# A helical minibinder on a CMP/dCMP-type deaminase domain

The starting design is an 89-residue minibinder that lays two helices against its target, a CMP/dCMP-type deaminase domain-containing protein from Pseudomonadota.

Target sequence: MSAQAEPVLGDVDTGHLRRAIALSAHGRSRGNRPFGAVIVAGDGAVLAEAWCNTTETGDCTGHAETTAVRLASPQHGREALARATLYSSAEPCVMCAGAIFWAGIGRVVYGIDAVRLRHYRGERLDQRDAELSCRDVFAAAPIAITCIGPVLADEAAAVHEGAWKV

Starting design: QDDDSEDDRRQRRILRRIMRKPLRATRREERRLERQLEELEREAAAGGGGDDSEEVRKERREQMRRARRQLQSVRRYIKFFRDWLRDHQ

Both binder helices rest on the target helix that carries H16, R18, R19, A22 and H26. The first also reaches target R28 and the helix bearing E155 and A158, while the second extends to the loop around target D43. All structures and effects here come from computer modelling, and none has been confirmed by experiment.

## The central helix and neighbouring loop

Trial 1 makes the replacements R69Y, Q70A and Y77N. Binder R69 forms a salt bridge with target D43, Q70 grazes V12, and Y77 hydrogen-bonds to H16 while resting against R19 and V46. The variant scores below the starting design, which remains the running best. It has no reliable modelled pose. Disturbing two anchoring points at once may be the cause, but their effects cannot be separated.

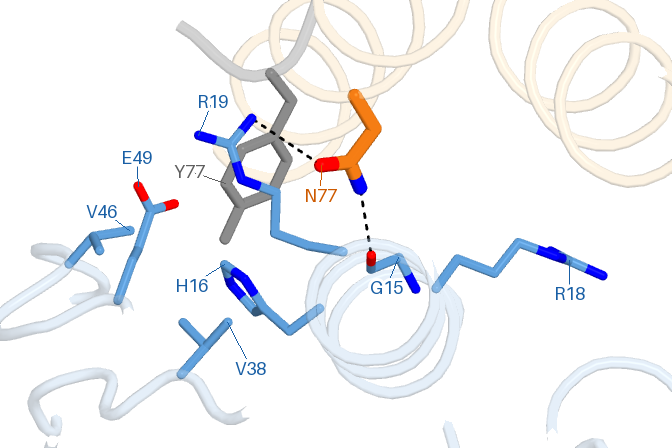
Y77N near target H16, R19 and V46, with the old side chain gray, the new one orange and target residues blue. These views use one predicted model apiece and draw its polar contacts as dashes; the discussion ignores those that don't recur across predictions.

Trial 2 pairs M19W with R69N, changing the binder methionine that touches target A22 and the arginine that reaches D43. Predicted affinity decreases, and the placement becomes uncertain. Tryptophan may be too bulky for this spot, and asparagine cannot keep the salt bridge.

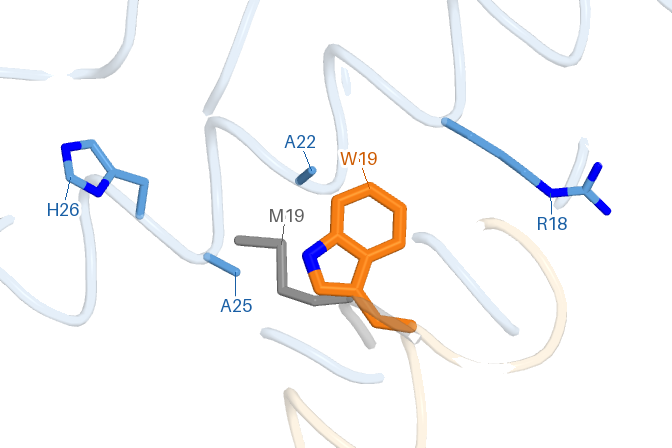
M19W, laid onto the earlier design's pose, beside target R18, A22, A25 and H26.

Trial 3 combines M19H, Y77R and F80V. Binder M19 and Y77 make the contacts just described, and F80 lies against target R19 and H26. By the model, the variant is much less likely to bind, and no dependable pose emerges. Plausibly, arginine is unwelcome beside target R19 and valine covers too little surface.

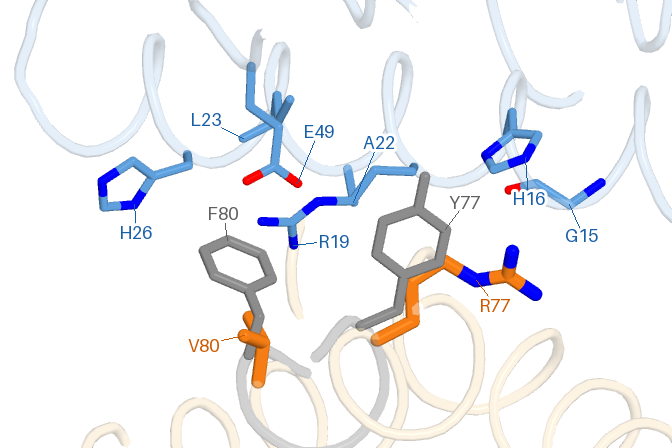
Y77R and F80V, laid onto the earlier design's pose, near target H16, R19, A22 and H26.

Trial 4 tries E29D, R65E and F80T. Binder E29 brushes target D11 and V12, R65 has no lasting partner, and F80 covers R19 and H26. The set is predicted to impair binding severely and leaves the pose unresolved. Both large losses so far shrink F80, which suggests that its ring matters, though neither isolates it.

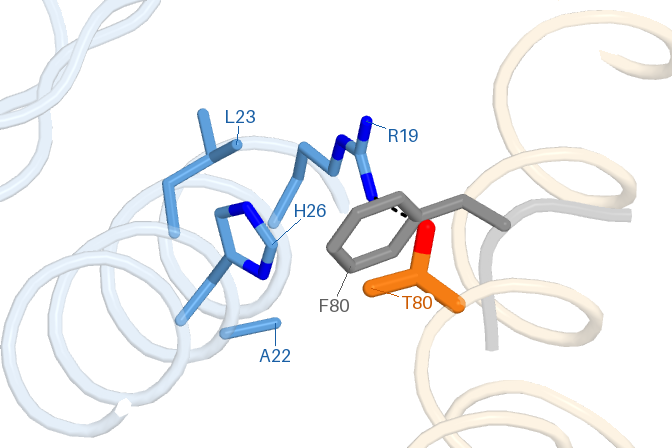
F80T beside target R19, A22, L23 and H26.

## The two ends of the interface

Trial 5 brings together I18V, E29D and R69H. Binder I18 sits on target A158 and V159, E29 skims D11 and V12, and R69 pairs with D43. Predicted affinity increases sharply, making this the running best. V18 keeps the isoleucine's partners, and D29 stays marginal. H69 hydrogen-bonds to the backbone of D43 and nestles against D43, G44 and A45. Elsewhere, binder I14, R32 and Q70 settle onto target E161, D11 and V12, respectively. A compact ring may fit the loop better than a flexible arginine, but the gain belongs to the whole set.

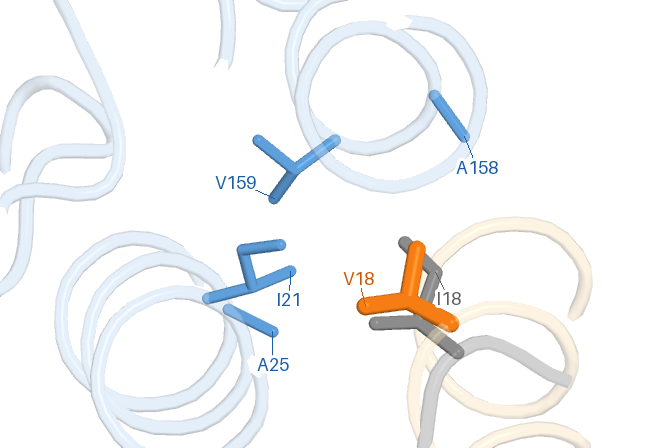
I18V among target I21, A25, A158 and V159.

Trial 6 introduces R17V and W84Y. Binder R17 forms a salt bridge with target E161, and W84 both covers and hydrogen-bonds to H26. The variant scores far below the running best and lacks a trustworthy pose. Valine cannot pair with glutamate, and tyrosine puts its hydrogen-bond donor in a different place from tryptophan's, so either change could contribute.

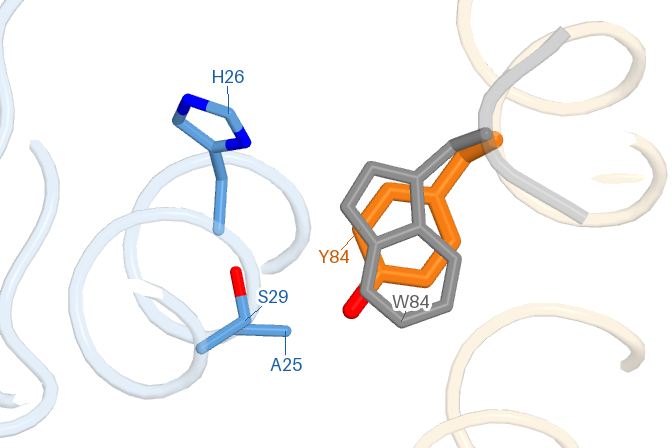
W84Y near target A25, H26 and S29.

Trial 7 tests D8Q alone, at a binder position without a steady partner. The replacement is predicted to impair binding. Glutamine finds no partner either, so the contacts do not explain the loss.

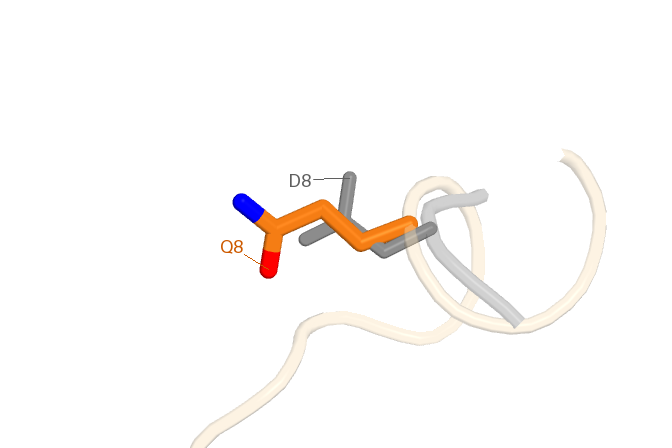
D8Q, with no target residue close enough to be drawn.

Trial 8 makes K21Y, R66S and H69R. Binder K21 leans on target E155, R66 grazes G42 and D43, and H69 holds the loop backbone. Predicted affinity decreases steeply, with no convincing pose. This fits a preference for histidine at 69, although losing positive charges near target E155 and D43 could also be responsible.

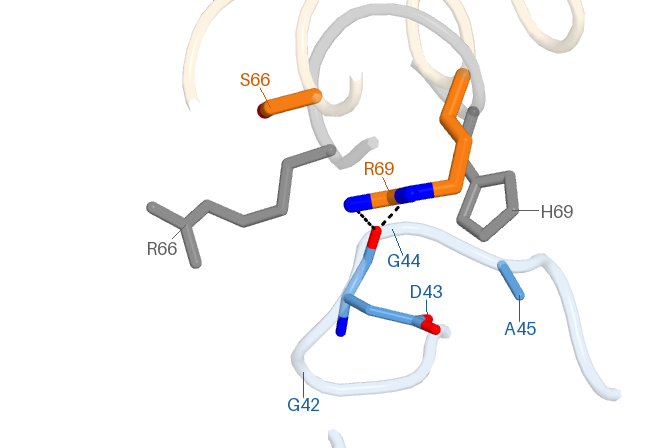
H69R and R66S at the target loop of G42, D43, G44 and A45.

## Around the target's arginines

Trial 9 combines Q11E and S73A. Binder Q11 hydrogen-bonds to target R28, while S73 lightly touches H16, G44 and V46. The pair is predicted to improve binding and joins the running best. E11 now forms a salt bridge with R28, and A73 remains in slight contact. Charge pairing is the likelier explanation, though alanine may also help by favouring a helix.

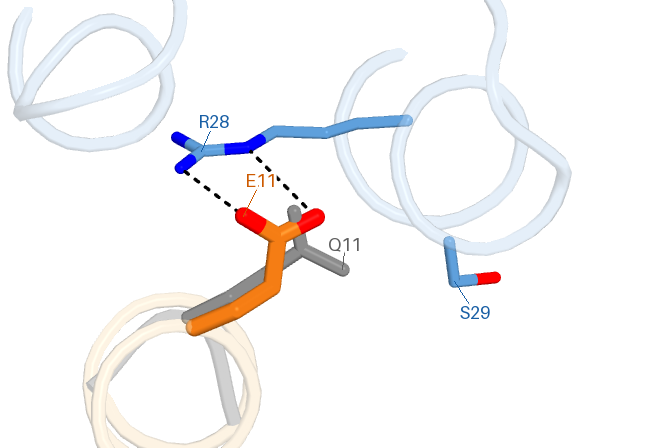
Q11E beside target R28 and S29.

Trial 10 tries T26F, where the binder's threonine makes no sustained contact. By the model, this variant is less likely to bind. The ring reaches target G15 and R18, but binder R28 also comes close to target R18. Repulsion between these arginines may outweigh the added packing.

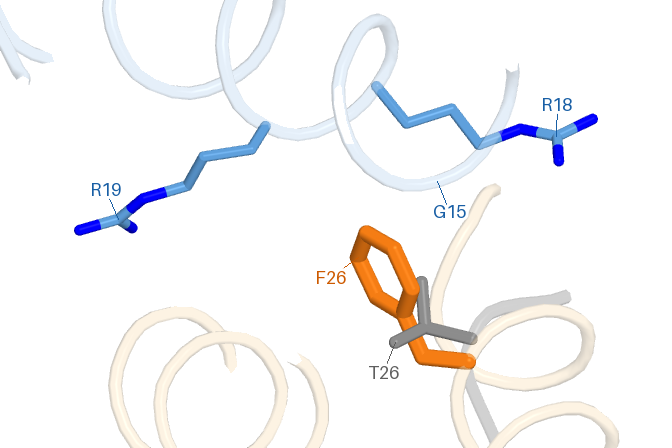
T26F near target G15, R18 and R19.

Trial 11 makes R76N, replacing a binder arginine that forms a salt bridge with target E49. Predicted affinity increases, and the replacement is carried forward. N76 has no steady contact, and the bridge from binder R17 to target E161 disappears too, so the contacts offer no direct explanation. In the starting design R76 lay near target R19, so relief of repulsion is one possibility. The dispensable R17 bridge also points suspicion toward W84Y in trial 6.

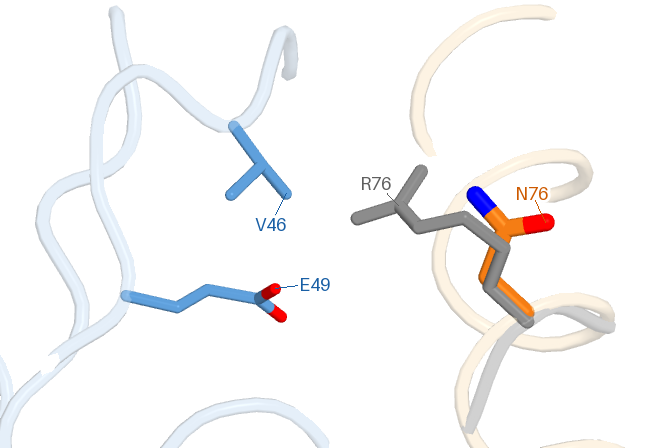
R76N near target V46 and E49.

## The H26 and A22 surface and its surroundings

Trial 12 tests W84F, altering the binder ring that covers and hydrogen-bonds to target H26. It scores below the running best. F84 touches A25 and H26 but cannot donate the hydrogen bond. Binder K21 gains a salt bridge to target E155 and F80 reaches A22, while V18 loses touch with A25. Together with W84Y, this suggests that the size and NH placement of tryptophan suit H26.

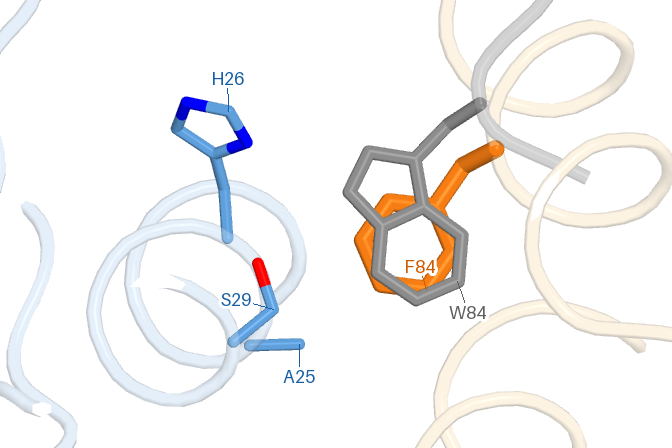
W84F beside target A25, H26 and S29.

Trial 13 combines P22V, E39R and F81A. Binder P22 rests on target R18, E39 has no regular partner, and F81 touches A22. By the model, the variant is more likely to bind, and it becomes the running best. V22 keeps the R18 contact, R39 and A81 make no steady ones, and binder V18 loses target A25 and V159. Removing proline may regularise the first helix, an untested inference, but the F81 ring is evidently not required here.

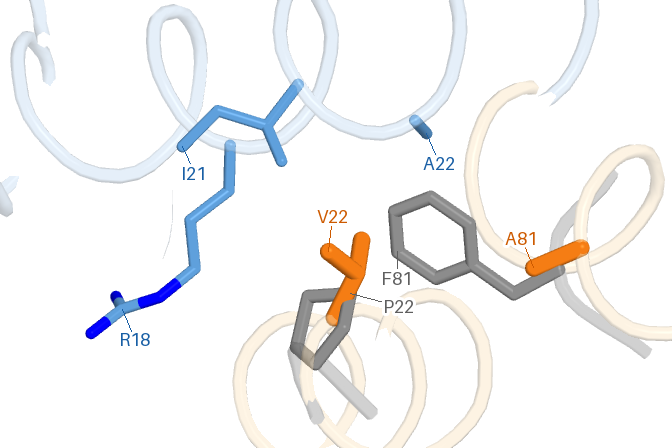
P22V and F81A near target R18, I21 and A22.

Trial 14 makes Q36R at a binder position with no persistent contact. Predicted affinity is essentially unchanged, and the running best stays. The arginine also finds no partner, which probably accounts for the neutral result.

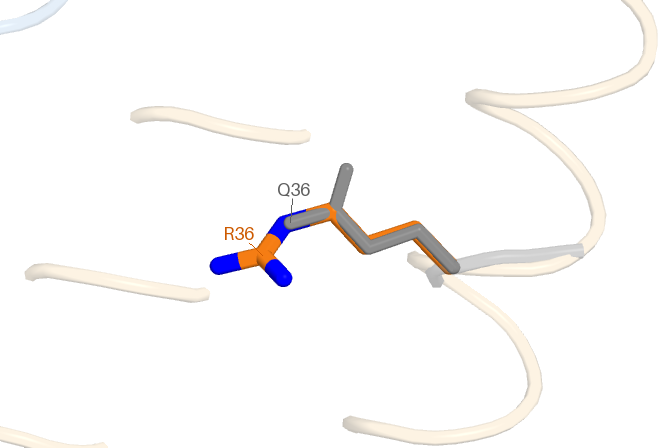
Q36R, with no target residue near enough to be shown.

Trial 15 makes T26F, Y77N and D87E. Binder T26 and D87 lack steady partners, while Y77 hydrogen-bonds to target H16 and lies against R19. The variant scores about level with the running best and is not kept. F26 touches R18 and R19, N77 hydrogen-bonds to R19, E87 stays unengaged, and binder F80 reaches target A22. These contacts may offset the loss of H16. Both T26F and Y77N appeared in earlier losing variants, so their effects seem to depend on context.

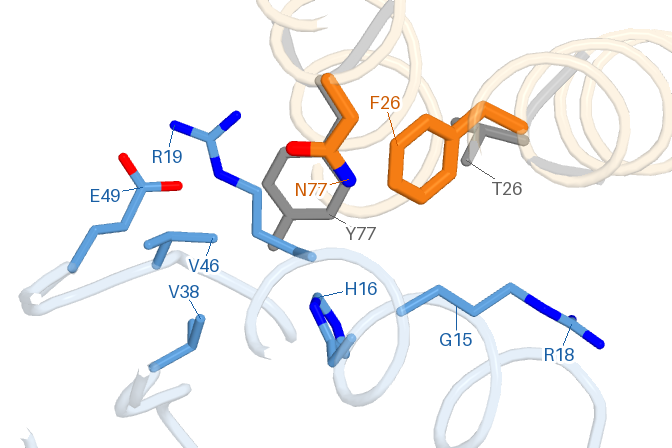
Y77N and T26F near target G15, H16, R18 and R19.

## What the target asks of a binder

The overall best design comes from trial 13. It carries Q11E, I18V, P22V, E29D, E39R, R69H, S73A, R76N and F81A, scores far above the start and has a confidently predicted interface.

Final design: QDDDSEDDRRERRILRRVMRKVLRATRRDERRLERQLERLEREAAAGGGGDDSEEVRKERREQMRRARHQLQAVRNYIKFARDWLRDHQ

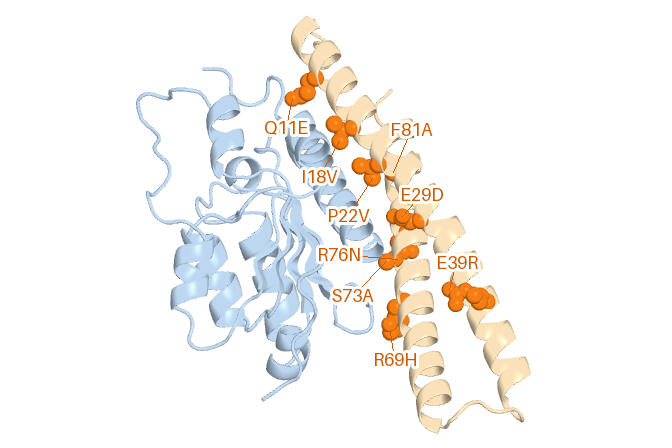
The final complex, with the target pale blue, the binder pale orange and side chains that differ from the start as orange spheres.

On the binder's second helix, the predictions favour tryptophan at 84 against target H26, an aromatic ring at 80 over R19 and H26, and histidine at 69 on the D43 loop. Position 77 suits a hydrogen-bonding side chain, tyrosine for H16 or, in one setting, asparagine for R19. Only the tryptophan preference rests on a lone replacement.

On the first helix, they favour an acid at 11 facing target R28, with arginine at 32 pairing with D11. Aliphatic side chains at 15, 18, 19 and 22 cover target A25, A158, A22 and R18, respectively.

The predictions argue against shrinking binder F80 or W84 and, more tentatively, against rings at 19 and added positive charge near target R18 and R19. More contacts do not guarantee better predicted binding: a new ring at 26 brings no gain, while giving up the salt bridge at 76 does.